A leucine followed by two histidines, where a helix runs out into a loop, marks the site on our target, a VapC family toxin from a type II toxin-antitoxin system of Bacteroidota. The binder is a nanobody, numbered sequentially along its chain.

Target sequence: MILLDTNILIEIIRKNGEIIRKCDDLGTSNLAISSITRYEFLLGSRDKKSFTDNLRFVGKFQTIPINEEIDMVFSHLCEKYALSHRPSIPDILIAATVLHHAYLLYTLNTRDFRFIPDIQFVI

Starting nanobody: QVQLVESGGGLVQPRGSLRLSCAASGFTSRNYLMSWYRQAPGKEREMVSTINTRYGVKNYSDSVKGRFTISRDNAKNTVYLHMNSLKPEDTAVYYCNARRGLQNPWGQGTQVTVSS

Predicted structure:
Amino acid sequence: MILLDTNILIEIIRKNGEIIRKCDDLGTSNLAISSITRYEFLLGSRDKKSFTDNLRFVGKFQTIPINEEIDMVFSHLCEKYALSHRPSIPDILIAATVLHHAYLLYTLNTRDFRFIPDIQFVI
Amino acid sequence: QVQLVESGGGLVQPRGSLRLSCAASGFTSRNYLMSWYRQAPGKEREMVSTINTRYGVKNYSDSVKGRFTISRDNAKNTVYLHMNSLKPEDTAVYYCNARRGLQNPWGQGTQVTVSS
Repeated sequence: MILLDTNILIEIIRKNGEIIRKCDDLGTSNLAISSITRYEFLLGSRDKKSFTDNLRFVGKFQTIPINEEIDMVFSHLCEKYALSHRPSIPDILIAATVLHHAYLLYTLNTRDFRFIPDIQFVI
Repeated sequence: QVQLVESGGGLVQPRGSLRLSCAASGFTSRNYLMSWYRQAPGKEREMVSTINTRYGVKNYSDSVKGRFTISRDNAKNTVYLHMNSLKPEDTAVYYCNARRGLQNPWGQGTQVTVSS
């Protein structure tokens, strides 16, 4: 499984050919999003029409929920990196999801996650 | 290639105990989700327990919670399932699984039989 970050979803909506081709090459059945990414993307909607369109769009992806196991990894990452790197809560929840499930992460901002060991990125 | 070798299955009396082992080879990371699944005759394969090898986070199905314990020995790349208070309903083939990215290998399975 490959977890897509919000910036990947935005590029798909913008019809970025390189990103779309990469997703097709990886296999669409292998693509998922976190609950955090799902609602982060939906909250970016400008009005009811775009919210409805965006809801239909994100509905194409498997949504990975936050659960107790992910919360435990999230807590560990927060305790370890809070002061040294001051990471955002959404990013650490994404990282915890990827690490707990041992997924690949597909993001345009690998730099934001690089300080966390053992994350495997789509290149 | 990740390969998984299960052992420790057998015939046991009710309320007995067994320890299953899953020895992994070919790991390229410290971070795998390792799982025990089981399949009884005429039933779908079901999750029994999981452990993240990096963070040690464990999960159990409701049917085994309080009776089974999953553990790891990272030096040996081995995961154990300690099964206590065994019931006839625990009779199944037990499978080990390891997941990382697009890799999702399975072991061959080991038979556990709890007789009356």

That leucine is the target's L99. All structures here are predicted, and every verdict on binding is computed from them, not measured. Each variant is made from the baseline, the best design so far, and compared with it.

## Variant 1: V57H

The binder's V57, in CDR2, rests against E69 and M72 on a target helix. Where does V57H stand relative to the baseline?

Result: Far behind, by prediction. The model cannot place this variant reliably. A wide, polar ring probably fits poorly where compact valine sits.

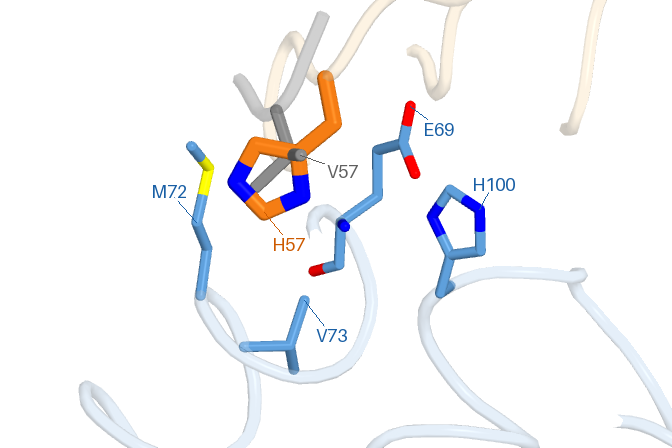
V57H beside target E69, M72, V73 and H100, with the old side chain gray, the new one orange and the target's residues blue. Only one of the repeated predictions is pictured each time, with dashes for its possible hydrogen bonds; the description keeps to bonds found in a majority of the models.

## Variant 2: R100I

In CDR3, the binder's R100 lies against target Q120 and hydrogen-bonds to it. Would R100I be a gain or a loss for binding?

Result: A predicted gain, and R100I joins the baseline. Isoleucine only grazes target A102, and the binder's L33 loses touch with target H101. The contacts do not explain the improvement, though the bond to Q120 appears dispensable.

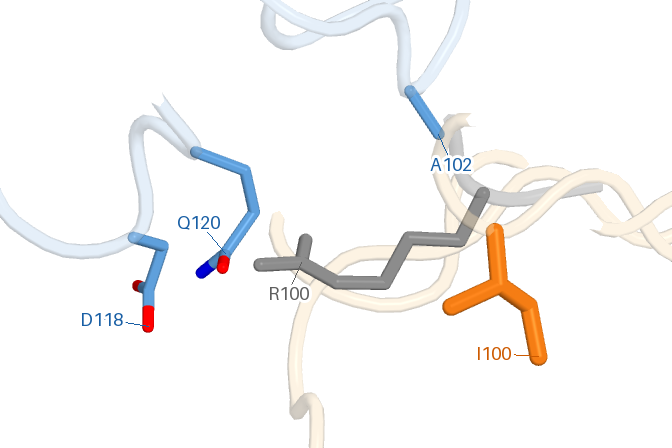
R100I with target A102, D118 and Q120.

## Variant 3: R99S

The binder's neighboring R99 hydrogen-bonds to the backbone of target H101 and leans on Y103. Is R99S positive, negative or null for affinity?

Result: Positive, the model suggests, so R99S is carried forward. Serine keeps the backbone bond and L33 regains H101, while the binder's N31 gives up packing on target L99 and D118, and its Y55 leaves L77. Removing a long, charged side chain may let the loops settle more comfortably.

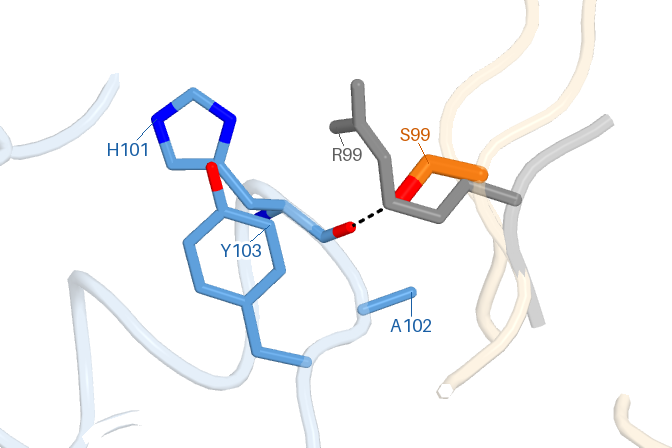
R99S with target H101, A102 and Y103.

## Variant 4: R30S+Y32P+I100R

The binder's R30, in CDR1, forms a salt bridge with target D118, while its Y32 and I100 just brush A102. If built, would R30S+Y32P+I100R beat the baseline?

Result: Probably not; it is predicted to fall far short. S30 finds no lasting partner, P32 skims A102 and R100 presses against it. The binder's N31 and S99 lose their bonds to the target backbone, and its L102 loses target L104. Proline may distort CDR1, and restoring arginine undoes an earlier gain, but we cannot divide the blame.

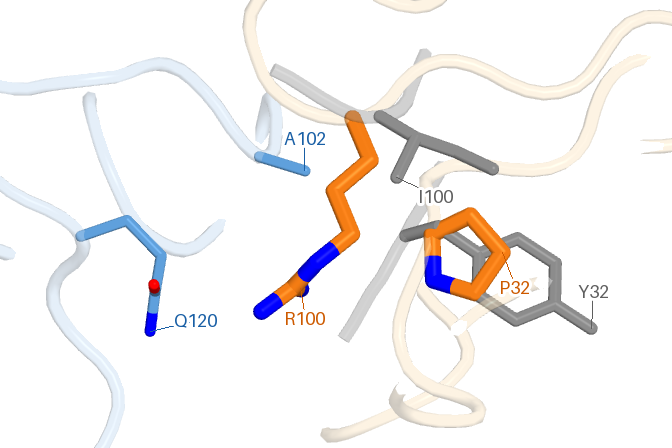
The I100R and Y32P swaps with target A102 and Q120.

## Variant 5: Y32L

The binder's Y32 has only that glancing contact with target A102. Does Y32L send binding up, down or flat?

Result: Flat, as computed, and the baseline keeps tyrosine. Leucine is just as marginal against A102, so the aromatic ring seems to contribute little.

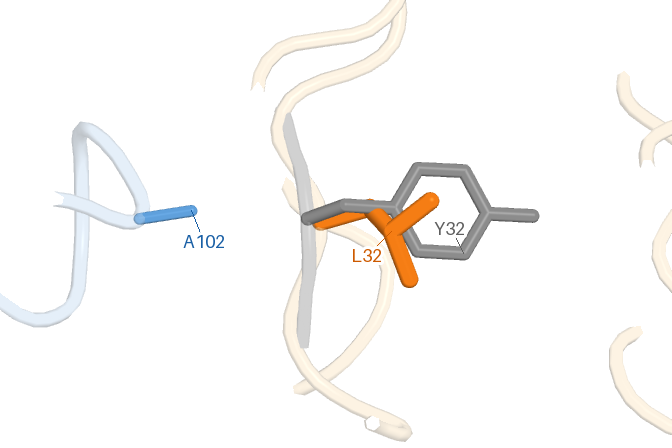
Y32L with target A102.

## Variant 6: N31E

The binder's N31 hydrogen-bonds to the backbone of target L99. Where does N31E place against the baseline?

Result: Far behind in predicted binding, with no dependable docking. Asparagine's amide can donate a hydrogen bond to a backbone carbonyl, which charged glutamate cannot. The new negative charge may also clash with target D118 nearby.

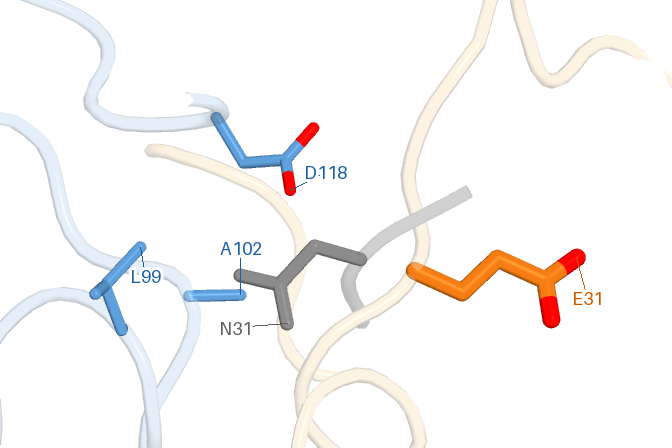
N31E laid onto the baseline's pose, with target L99, A102 and D118.

## Variant 7: V57L

We return to the binder's V57, seated on target E69 and M72. Is V57L a gain or a loss?

Result: A large predicted loss. Leucine touches the same two residues, but the binder's R30 loses its salt bridge to D118 and its Y55 comes off H76. Leucine branches farther from the backbone than valine and may nudge the whole binder aside. Matching hydrophobicity does not guarantee matching fit.

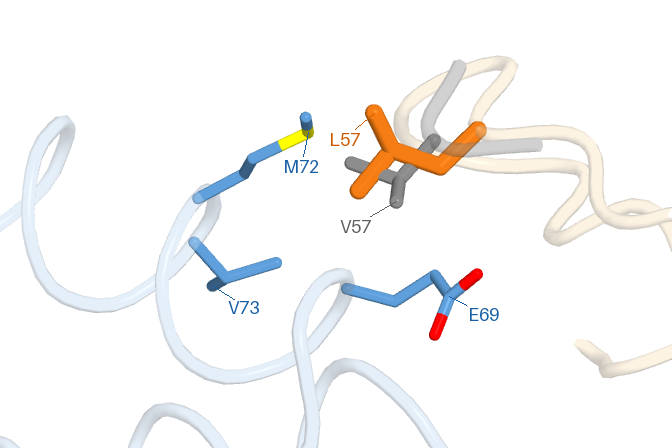
V57L with target E69, M72 and V73.

## Variant 8: R30K+N31G+S99R

The binder's R30 pairs with target D118, while its N31 and S99 bond to the backbone of L99 and H101, respectively. How would you rate R30K+N31G+S99R for affinity?

Result: Strongly negative, most likely, as the prediction settles on no clear arrangement. Lysine keeps the charge, but glycine removes the amide and arginine reverses a helpful swap. Either could matter, and this variant cannot separate the three changes.

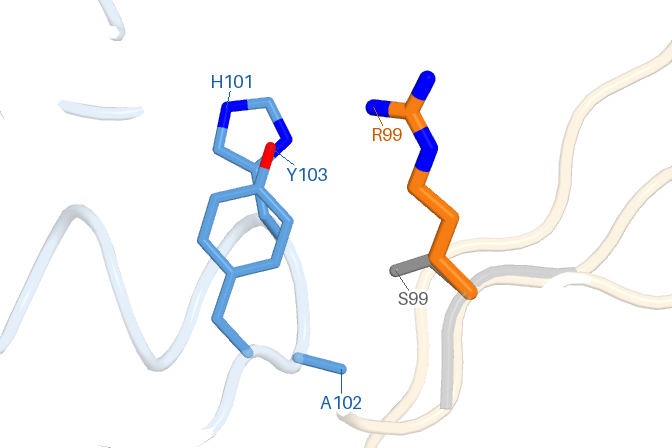
The S99R swap laid onto the baseline's pose, with target H101, A102 and Y103.

## Variant 9: N52S

In CDR2, the binder's N52 hydrogen-bonds to the backbone of target L99 and H100 and nestles against H100. Would N52S outdo the baseline?

Result: Probably not; it is computed to be far worse, and its position on the target becomes uncertain. Serine is polar too, but its shorter side chain presumably cannot reach both backbone groups.

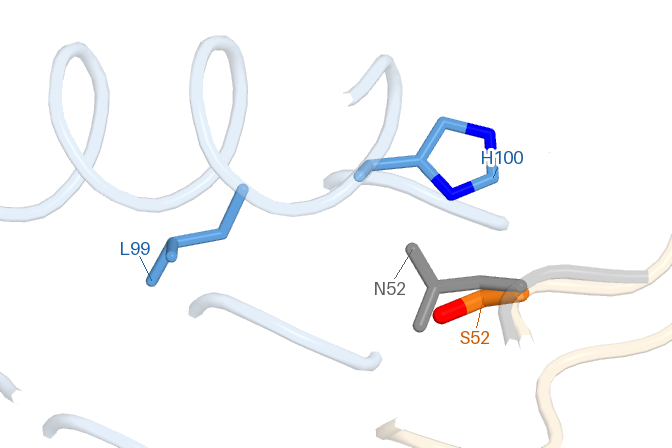
N52S laid onto the baseline's pose, with target L99 and H100.

## Variant 10: Y55M

The binder's Y55 lies across target V73, H76 and L99. Up, down or flat for Y55M?

Result: Sharply down, the calculation says, and no trustworthy complex emerges. Methionine is hydrophobic but narrow and flexible, so it likely cannot cover this patch as a broad, rigid ring does.

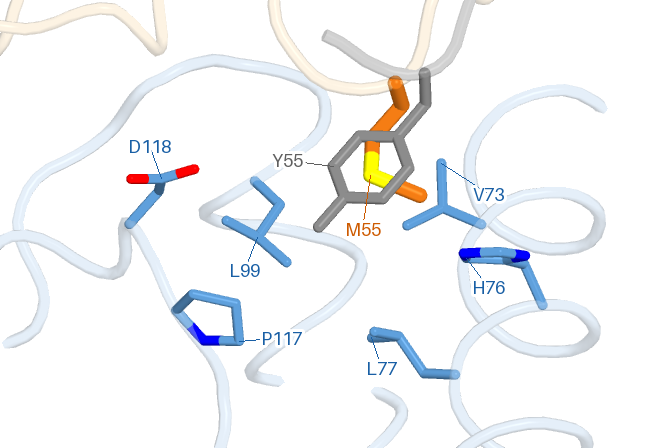
Y55M with target V73, H76, L77, L99, P117 and D118.

## Variant 11: V57Y

The binder's V57 still meets target E69 and M72. Where does V57Y rank beside the baseline?

Result: Far behind it, as modelled. Tyrosine keeps both contacts and adds V73, so touching more of the target is not enough. Its ring is probably too bulky for a good fit against the helix.

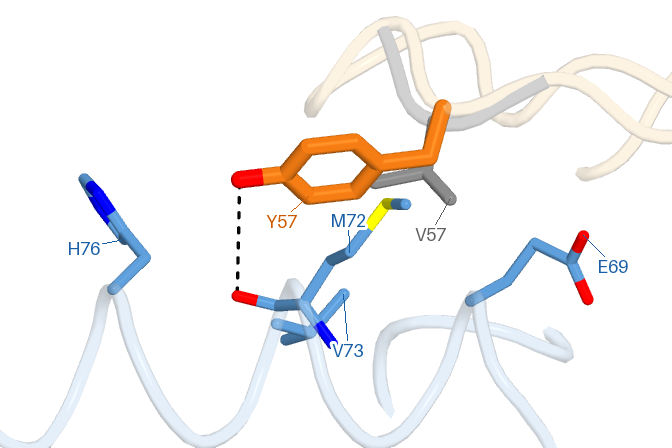
V57Y with target E69, M72, V73 and H76.

## Variant 12: R30T+Y32I+S99Q

The binder's R30 holds its salt bridge to target D118, its Y32 grazes A102, and its S99 bonds to the H101 backbone. Would R30T+Y32I+S99Q be a gain or a loss?

Result: A computed gain, and all three swaps enter the baseline. T30 only brushes D118, I32 stays at the fringe of A102, and Q99 trades the backbone bond for packing on Y103. That packing may help, but no swap can be credited alone. In this combination, at least, the salt bridge from position 30 is unnecessary.

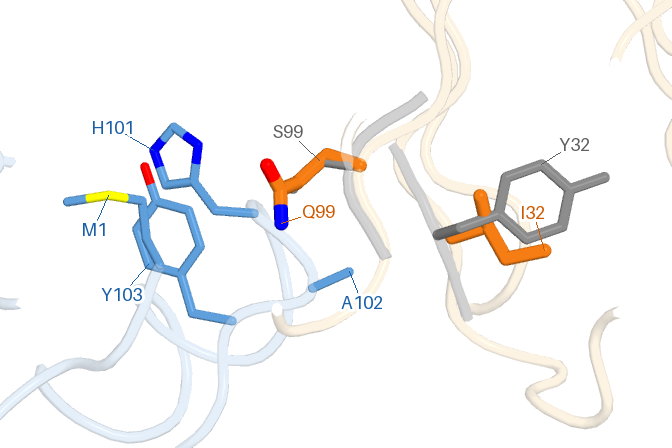
The S99Q and Y32I swaps with target M1, H101, A102 and Y103.

## Variant 13: L33N

The binder's L33, in CDR1, sits against target H101. Is L33N positive, negative or null?

Result: Strongly negative for predicted affinity, and the model finds no convincing placement. Asparagine is close to leucine in size but polar, which suggests that a nonpolar surface is needed against the histidine or to support the binder's own loops.

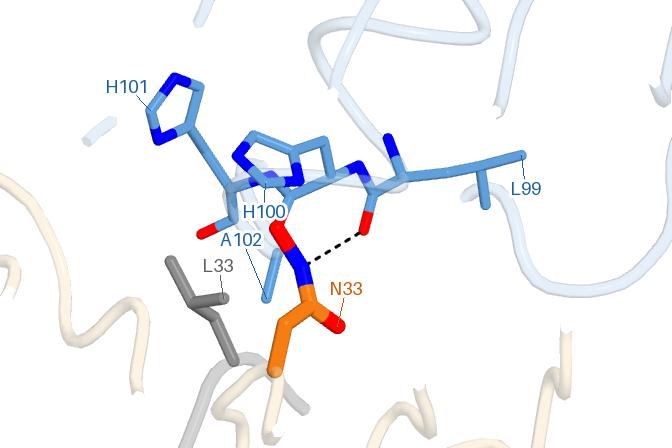
L33N with target L99, H100, H101 and A102.

## Variant 14: V57I

Consider again the binder's V57 against target E69 and M72. If V57I were built, would it beat the baseline?

Result: Probably not; they are predicted to be about even, and valine stays. Isoleucine keeps both contacts and reaches V73. Like valine, and unlike histidine, leucine or tyrosine, it branches at the first side-chain carbon, which may be the shape this spot requires.

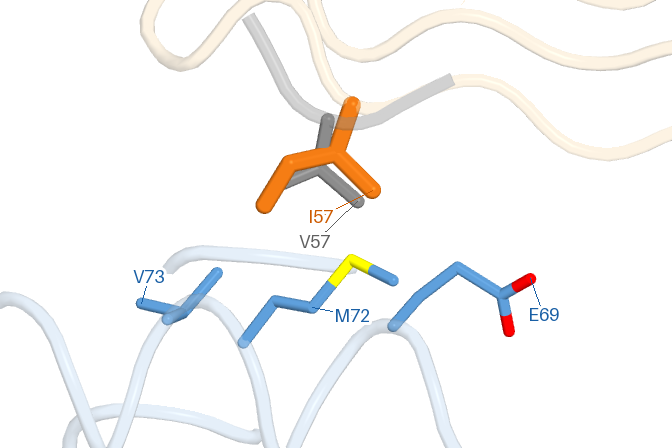
V57I with target E69, M72 and V73.

## Variant 15: N31L

The binder's N31 still bonds to the backbone of target L99. Does N31L move binding up, down or not at all?

Result: Steeply down, by prediction. Leucine lies against L99 and A102, but its side chain cannot hydrogen-bond. Together with N31E, this suggests that the amide's bond matters more than filling the space.

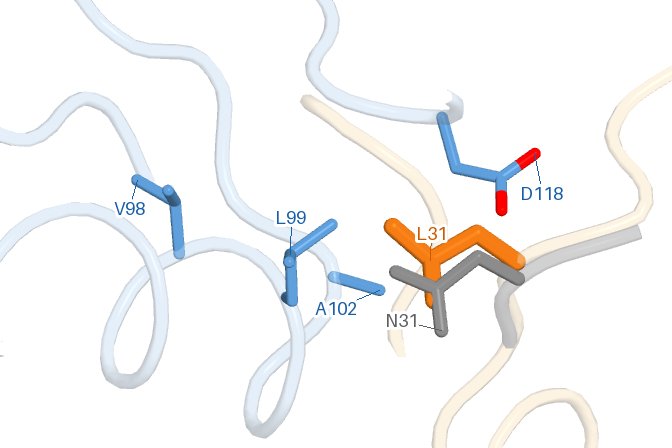
N31L with target V98, L99, A102 and D118.

## Variant 16: L33N+Q99S+G101I

The binder's L33 rests on target H101 and its Q99 on Y103, while its G101 makes backbone-to-backbone hydrogen bonds with M1 and A102. Where does L33N+Q99S+G101I stand against the baseline?

Result: Far behind in the prediction, with no reliable binding geometry. L33N does comparable damage alone, so we learn little about the other two swaps. Isoleucine could crowd the close backbone approach that glycine allows, but that remains conjecture.

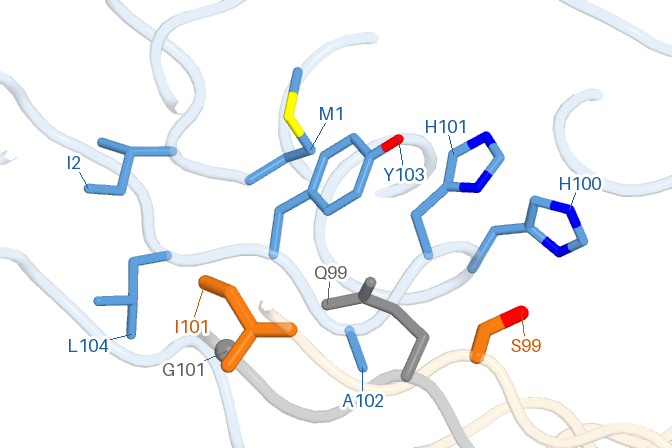
The G101I and Q99S swaps with target M1, I2, H100, H101, A102, Y103 and L104.

## What the target wants

The best design overall is variant 12, which differs from the start by R30T+Y32I+R99Q+R100I. It is predicted to bind far better than the starting nanobody, and its interface is modelled with confidence.

Final nanobody: QVQLVESGGGLVQPRGSLRLSCAASGFTSTNILMSWYRQAPGKEREMVSTINTRYGVKNYSDSVKGRFTISRDNAKNTVYLHMNSLKPEDTAVYYCNAQIGLQNPWGQGTQVTVSS

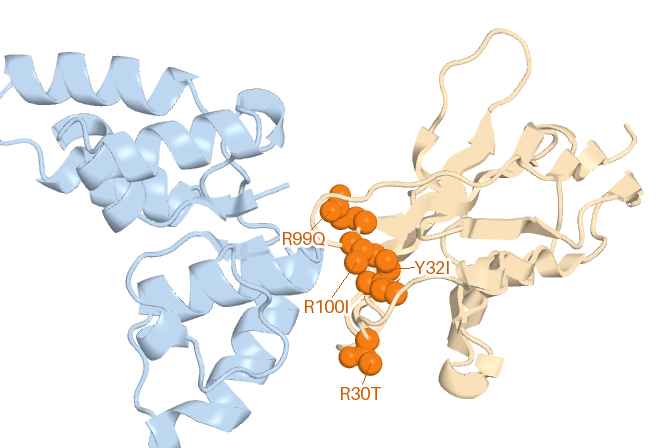
The whole final complex, with the target pale blue, the binder pale orange and the side chains that differ from the start as orange spheres.

The predictions favor asparagines at binder positions 31 and 52, bonding to the target backbone at L99 and, for N52, also H100. Around them, they favor nonpolar L33 against H101, the ring of Y55 over V73, H76 and L99, and valine or isoleucine at 57 against E69 and M72.

In the final model, target D118 takes a salt bridge from the binder's R54 and a hydrogen bond from its Y55. The binder's N59 rests on E69, its G101 pairs with the backbone of M1 and A102, and its L102 lies on I2 and N30. R54, N59, G101 and L102 are never swapped alone, so their importance is inferred from structure.

Binder positions 30, 32, 99 and 100 offer room for change. The predictions prefer serine to arginine at 99, accept glutamine there against Y103, and prefer isoleucine to arginine at 100. They argue against replacing either anchoring asparagine, making 33 polar, removing the ring at 55, or putting leucine or a ring at 57, even when a swap adds contacts.